# Shaping a minibinder against a Balneolaceae DUF5655 protein

The target was a DUF5655 domain-containing protein from Balneolaceae, and the sequence used may represent just one domain of it. Its site was mostly helical and combined basic, aromatic and small nonpolar side chains. The binder was a 64-residue miniprotein that lay against this surface with its first helix and the following loop.

Target sequence: MGTNEEALSTAIQKLRNNLSDIARVQEWADFMGYEDPKTFGEKFHQHYNVRPHRAMVYIRLKSVARYLRDPEDYSNHHIARVHSFPGEKALNNFTNYHTGYCPTDLKTMPEEQVHALLEKLGSKIRE

Starting binder sequence: QKLEEKKDEFDALLEDLEENIDQFITNHGKPGGDDPNSPAAKAALADFLRQSDDYMRRLRAILQ

The two are predicted to dock like this:
């Protein structure tokens, strides 16, 4: 283990705090101090029993949903920037690909529906 | 090498492919509309297909 490698228990919070700078597993590994993203991925999997890309998608999607529904009423441009999307189009593509809903739908649907959607996605990454 | 190690190698590479697909769809997905005949759209698709073929070859190699 390299001298700069952070404990895997900090990985989730590191991602949450740096969603605007971490879009890929290699970047997550870099923020955690790993020279080799394969080593990060293997240790992450051993620690959490899920692989890091799927975890990252889930964590990013939860954060996107929270921002879309926040009373502050953030613009989609701002939400895209905070989540490492190059623009609103990529935010739209990401949400449609992973949920089947566009950002407007995620913003406006009933809260129990969003909750059920996120629970379903969370159970899928653990498989 | 042990079967467990081959499975881990296969699953890790499969996740790399999943990330590559996600990145392509996120950055180049059809709704909202790049012209699919533009040189940039054609190049992005060609790169994606080339990368995907390489992943598939590597995945098959692990199974042998």
């Amino acid at each position: 283990m390299g001298t700069n490698e952070e404990a895997l228990s900090t990985a989730i919070q590191k991602l949450r705090n740096n969603l605007s700078d971490i879009a890929r597993v290699q970047e997550w590994a870099d923020f955690m101090g790993y020279e080799d993203p394969k080593t990060f991925g293997e240790k992450f999997h051993q620690h959490y029993n899920v692989r890091p890309h799927r975890a990252m998608v889930y964590i990013r999607l939860k954060s996107v949903a929270r921002y879309l529904r926040d009373p502050e009423d953030y613009s989609n441009h701002h939400i895209a920037r905070v989540h490492s999307f190059p623009g609103e189009k990529a935010l739209n593509n990401f949400t449609n690909y992973h949920t089947g809903y566009c950002p407007t739908d995620l913003k406006t649907m009933p809260e129990e529906q969003v909750h059920a959607l996120l629970e379903k996605l969370g159970s899928k990454i653990r498989e | 090498q042990k079967l467990e190690e081959k499975k881990d190698e296969f699953d890790a590479l499969l996740e790399d492919l999943e990330e590559n697909i996600d990145q392509f769809i996120t950055n180049h997905g059809k709704p909202g509309g790049d012209d699919p005949n533009s040189p940039a759209a054609k190049a992005a698709l060609a790169d994606f297909l080339r990368q995907s073929d390489d992943y598939m070859r590597r995945l098959r190699a692990i199974l042998q």

All structures and outcomes were computed, and none was measured. Each variant was made from the best design so far, called the incumbent, and compared with it. Swaps always refer to the binder, and target residues are identified as such.

## Along the first helix

The first variant was N27Q+R57Q. N27, late in the first helix, grazed target P86, while R57 in the second helix had no stable partner. The variant ranked lower. Neither glutamine held a target contact, and so small a change at the interface did not explain the decline.

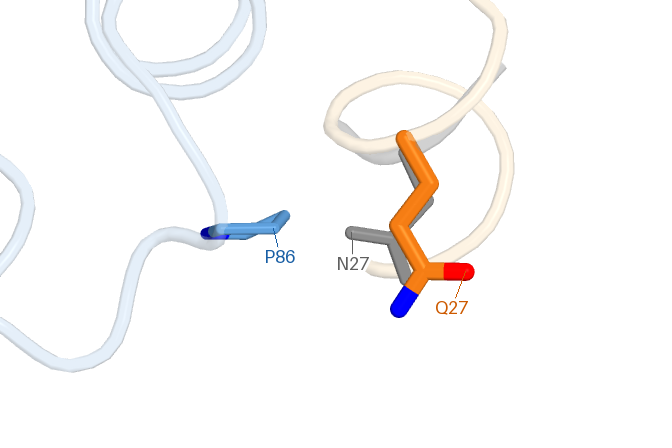
N27Q near target P86, with the old side chain gray, the new one orange and target residues blue. In every panel, a dashed line is a polar contact in that particular model; the text follows the consensus of the predictions, so the two can differ.

E15R+E19R reversed two charges. E15 lay against target R51, P52 and H53 and hydrogen-bonded to the backbone of H53 and R54. E19 lay against target R24, V25 and H53 and bonded to the V25 backbone. Predicted affinity was far lower, and no reliable pose emerged. Arginine cannot accept hydrogen bonds from backbone NH groups as glutamate can, and the target's arginines probably repelled it.

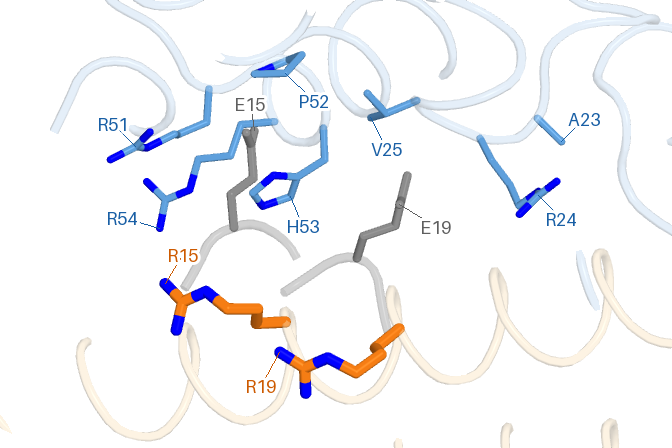
E15R and E19R among target R24, V25 and R51 to R54.

In I25N+D34E, the isoleucine had rested on target Y97 and bonded through its backbone to target N93, and the loop aspartate had formed a salt bridge with target K89. This variant ranked lower. E34 kept the bridge and N25 still met Y97, but the N93 bond disappeared, and binder Q23 traded its bond to target A23 for one to R24. A polar amide was plausibly a poorer partner for the aromatic ring.

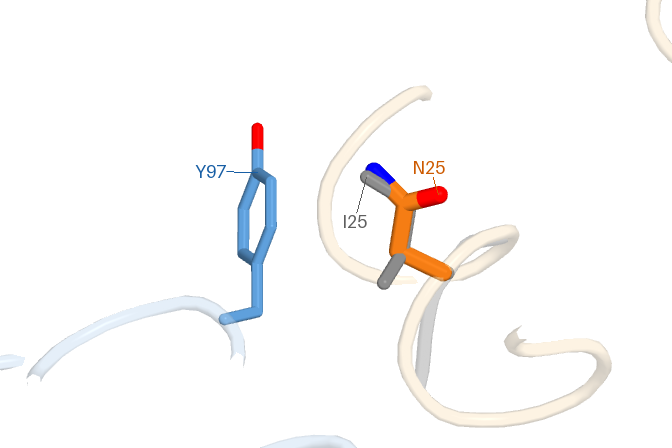
I25N beside target Y97.

I21E+P31A altered two marginal contacts: I21 brushed target Y97, and P31, in the loop, brushed target K89 and N93. By the model, the variant was far less likely to bind, and it could not be placed with confidence. A charge at a hydrophobic position or a loop loosened by losing proline could have been responsible.

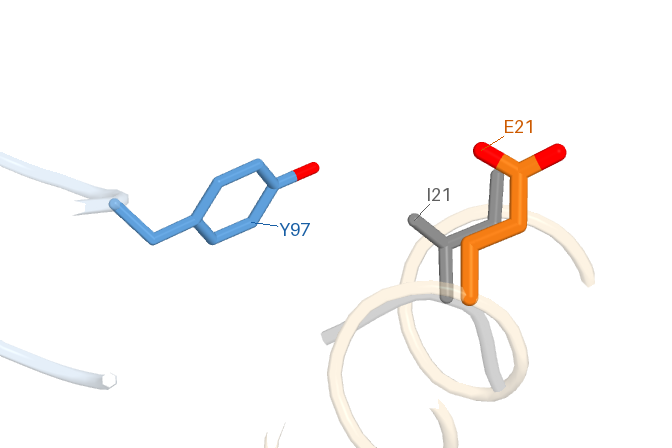
I21E near target Y97, with the variant overlaid on the earlier pose.

## The outer surface and the middle of the site

S38D+R57E changed a loop residue and a second-helix residue, neither in steady contact with the target. It ranked higher and became the incumbent. The new side chains also stayed clear of the target, but binder E15 gained a salt bridge with target R51. A more negative binder may have suited the basic site, although the two swaps could not be credited separately.

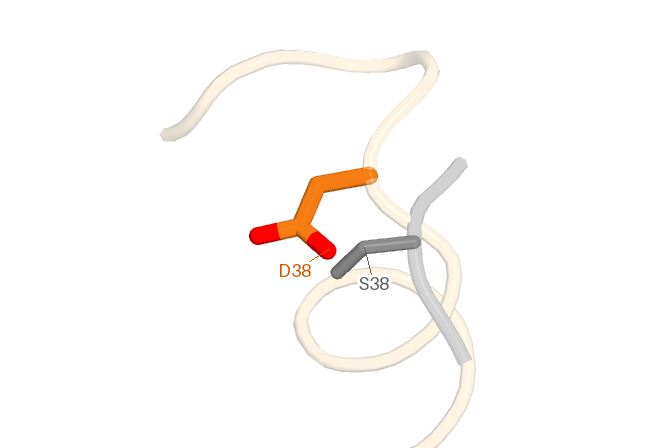
S38D, with no target residue close enough to be drawn.

Next came D11F+E19Q+D22N. D11 lightly touched target R51, and E19 held its backbone bond to target V25 and a salt bridge to R24. D22 lay against target H53 and hydrogen-bonded to H98. Predicted affinity fell sharply, leaving no dependable pose. Removing three acids together may have cost too much attraction, or the bulky phenylalanine may have fitted badly.

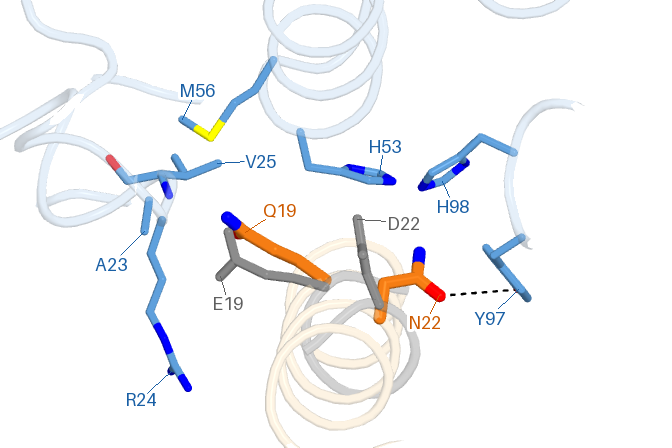
E19Q and D22N near target R24, V25, H53 and H98.

L14E+N27Q replaced a first-helix leucine with no lasting target contact and an asparagine that skimmed target P86 and N93. The variant ranked far lower. E14 only grazed target R54, and Q27 only N93. Leucine may have supported the binder's own core, where a charge would be costly, though N27Q had now appeared in two lower-ranked variants.

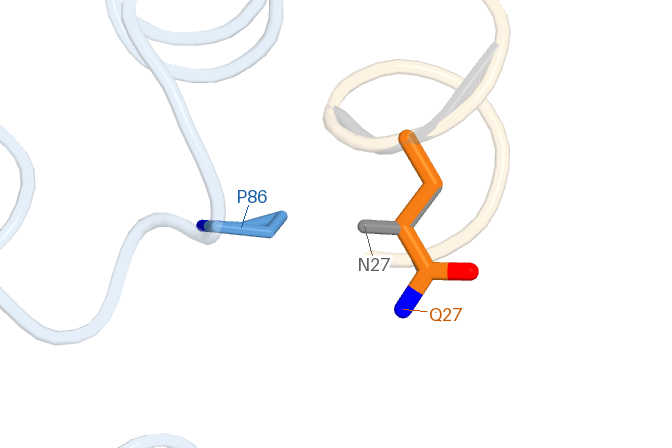
N27Q beside target P86.

T26V+G29M lay where the first helix met the loop. T26 packed against target F85 and A90 with a backbone bond to N93, which G29 scarcely reached. The model judged the variant less likely to bind. Yet V26 added contact with target F94, M29 made a backbone bond to N93, and binder E18 and D22 gained contacts, while Q23 stopped packing against target R24. These changes did not explain the outcome, but losing glycine may have strained the turn.

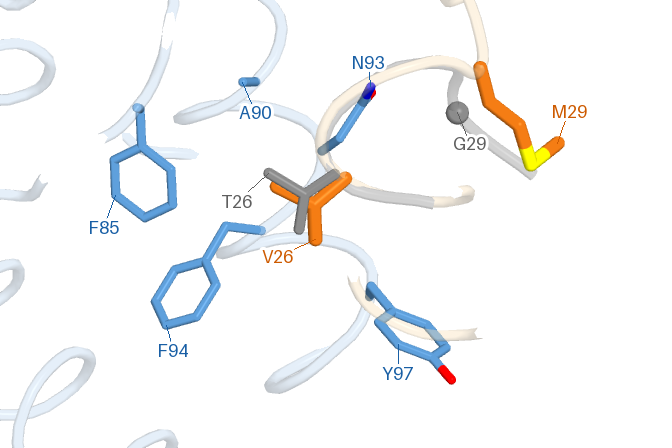
T26V and G29M near target F85, A90, N93 and F94.

D22S+F24Y shortened the side chain that met target H53 and H98, and added a hydroxyl to a ring with no steady target contact. Predicted affinity was higher, and both swaps were carried forward. S22 kept the H98 hydrogen bond without pressing on H53, while Y24 remained off the interface. Binder T26 reached target F94, and binder E15 exchanged its salt bridge to target R51 for a bond to the R54 backbone. Serine may have let the helix settle better, but tyrosine could also have helped.

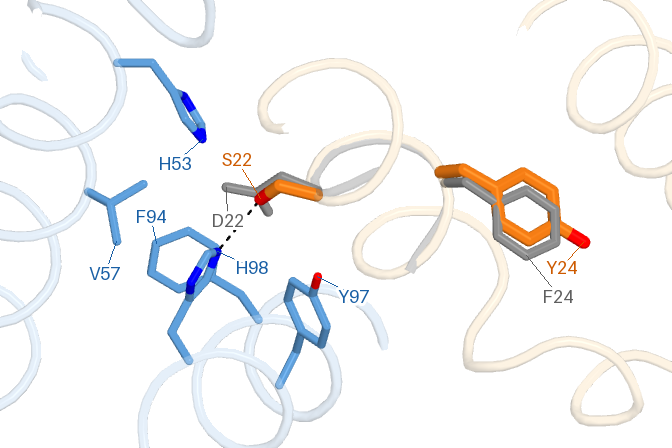
D22S and F24Y with target H53, F94, Y97 and H98.

## The two ends of the first helix

Q1M+E15N combined a swap at the uninvolved N terminus with one at the glutamate that lay along target R51 to H53 and bonded to the H53 and R54 backbone. The ranking was essentially unchanged, so the incumbent stayed. M1 found no partner and N15 touched only target R51, but binder D11 formed a salt bridge with that arginine, perhaps compensating for the lost bonds.

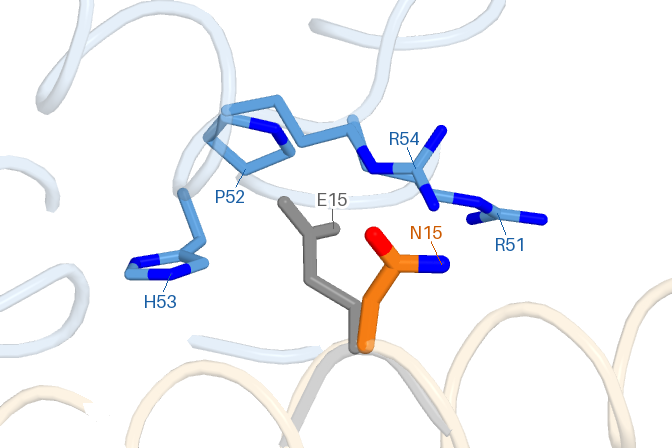
E15N beside target R51, P52, H53 and R54.

In K2S+N27E+R60A, only N27 had been near the target, brushing P86 and N93; K2 lay by the N terminus and R60 in the second helix. The variant ranked higher and took over as incumbent. E27 just reached target N93, the other two made no steady contact, and binder T26 lost target F94. With no contact gained, the added negative charge common to all three swaps was a plausible cause.

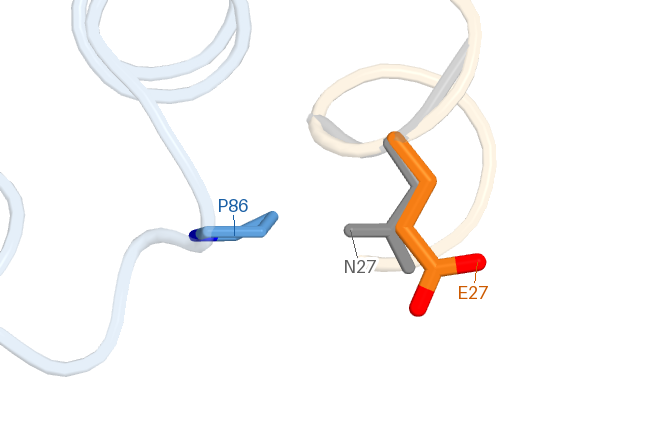
N27E near target P86.

D8Y+E18Y put aromatic rings in place of two first-helix acids. D8 formed a salt bridge with target R51, and E18 grazed target H53. Predicted affinity was much lower. Y8 lay against target E42 instead, and Y18 made only glancing contact with H53 and R54. Binder E15 lost both backbone bonds and its H53 packing, pairing with the side chain of target R54. Added bulk and lost charge had probably disturbed this end of the helix together.

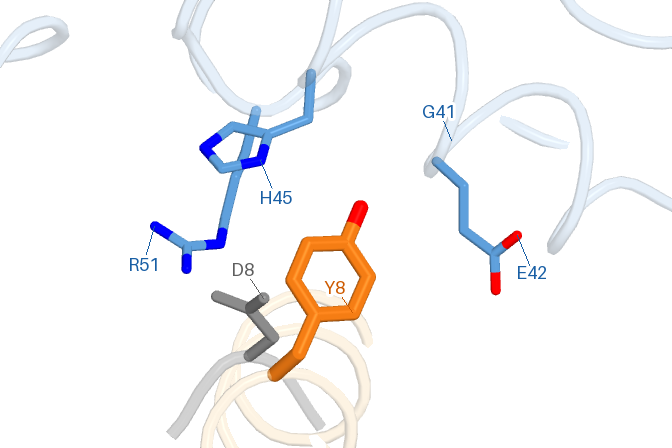
D8Y near target E42, H45 and R51.

## The face against the target's histidines and tyrosine

E15T+E19T+S22L changed the glutamates bonded to the target backbone at H53, R54 and V25, along with the serine bonded to target H98. The variant ranked far lower and gave no trustworthy pose. Threonine was probably too short to reach as the glutamates had, and leucine offered no side-chain hydrogen bond.

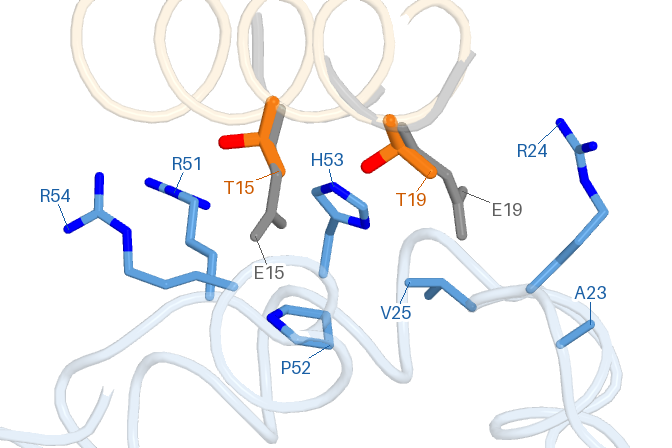
E15T and E19T near target R24, V25 and R51 to R54, with the variant overlaid on the earlier pose.

E15R+E19M+S22D altered the same three hydrogen-bonding residues. By the model, binding was far less likely, and the pose was again uncertain. Aspartate at 22 had been accommodated in earlier incumbents, so the likelier causes were a positive charge near target R51 and R54 and a methionine poorly suited to bonding with the V25 backbone.

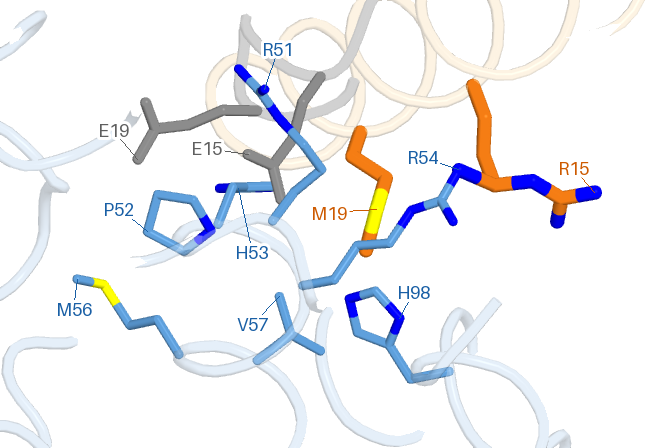
E15R and E19M with target R51 to R54 and M56.

E19Q+Q23V involved the two residues against target R24; E19 also bonded to the target backbone at V25, and Q23 at A23. Predicted affinity was about the same, and the incumbent was retained. Q19 preserved the glutamate's contacts and added a hydrogen bond to target Q26. V23 still touched R24 but lost the A23 bond, and binder I25 lost its bond to target N93. Reach and hydrogen bonding thus seemed to matter more than charge at 19, suggesting that E19Q alone had not caused the earlier triple variant's fall.

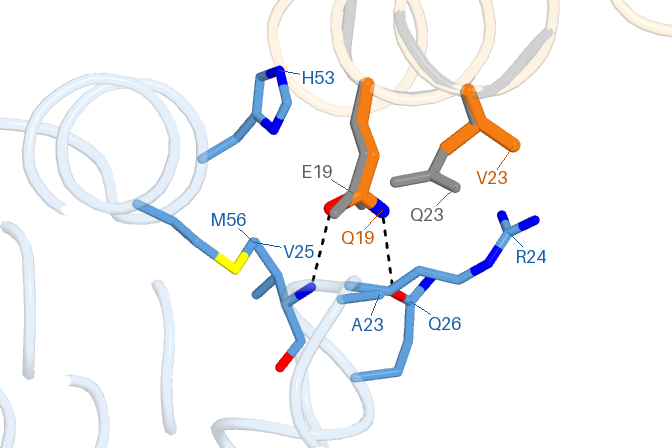
E19Q and Q23V among target A23, R24, V25, Q26 and H53.

I25N+D34E was then tried on the current incumbent, where I25 still met target Y97 and N93, and D34 still paired with target K89. This time it ranked far lower, without a credible pose. Loss of the nonpolar contact with Y97 again offered an explanation, though the longer acid at 34 was never tested separately.

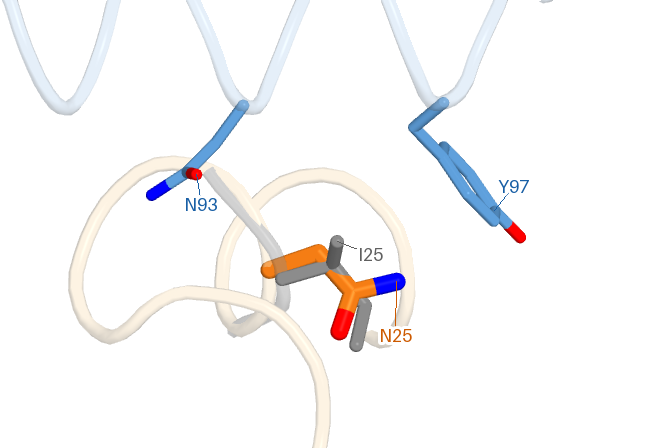
I25N near target N93 and Y97, with the variant overlaid on the earlier pose.

I21L+E27T replaced residues that lightly touched target Y97 and N93, respectively. The variant ranked lower. L21 packed more fully against Y97, while T27 still only grazed N93. The lost negative charge, threonine's weaker helix preference or altered packing at 21 may have outweighed that closer contact.

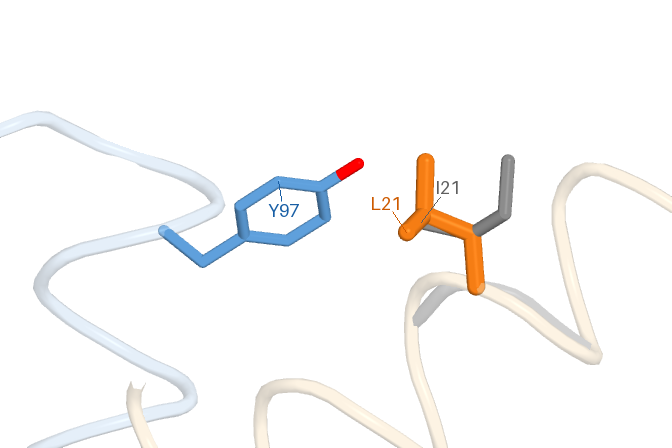
I21L beside target Y97.

## What the target asked of a binder

The best design carried K2S+D22S+F24Y+N27E+S38D+R57E+R60A. It ranked far higher than the start, and its interface was predicted with confidence.

Final binder sequence: QSLEEKKDEFDALLEDLEENISQYITEHGKPGGDDPNDPAAKAALADFLRQSDDYMERLAAILQ

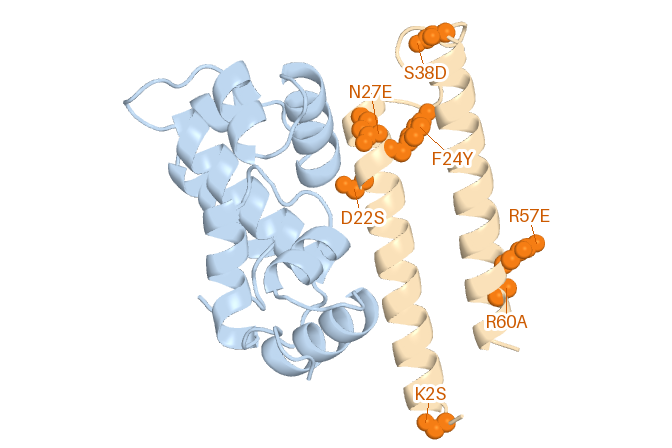
The final complex, with the target pale blue, the binder pale orange and side chains that differ from the start as orange spheres.

The predictions favored an acidic, hydrogen-bonding face on the first helix. Binder D8 and D11 met target R51, E15 bonded to the target backbone at H53 and R54, and E19 to that at V25. Variants with asparagine at 15 or glutamine at 19 could hold their rank, so polar amides appeared acceptable there. Further along, the preferred design had a small polar serine at 22 for target H98, glutamine at 23 for target A23 and R24, hydrophobic I25 on target Y97, and compact T26 against target F85 and A90. In the loop, D34 paired with target K89.

Away from these contacts, the predictions favored added negative charge on the binder's surface. They disfavored variants that changed 15 and 19 together, placed aromatic rings at 8, 11 or 18, put polar side chains at 14, 21 or 25, or replaced G29 or P31, although each of these changes was tested only in combination.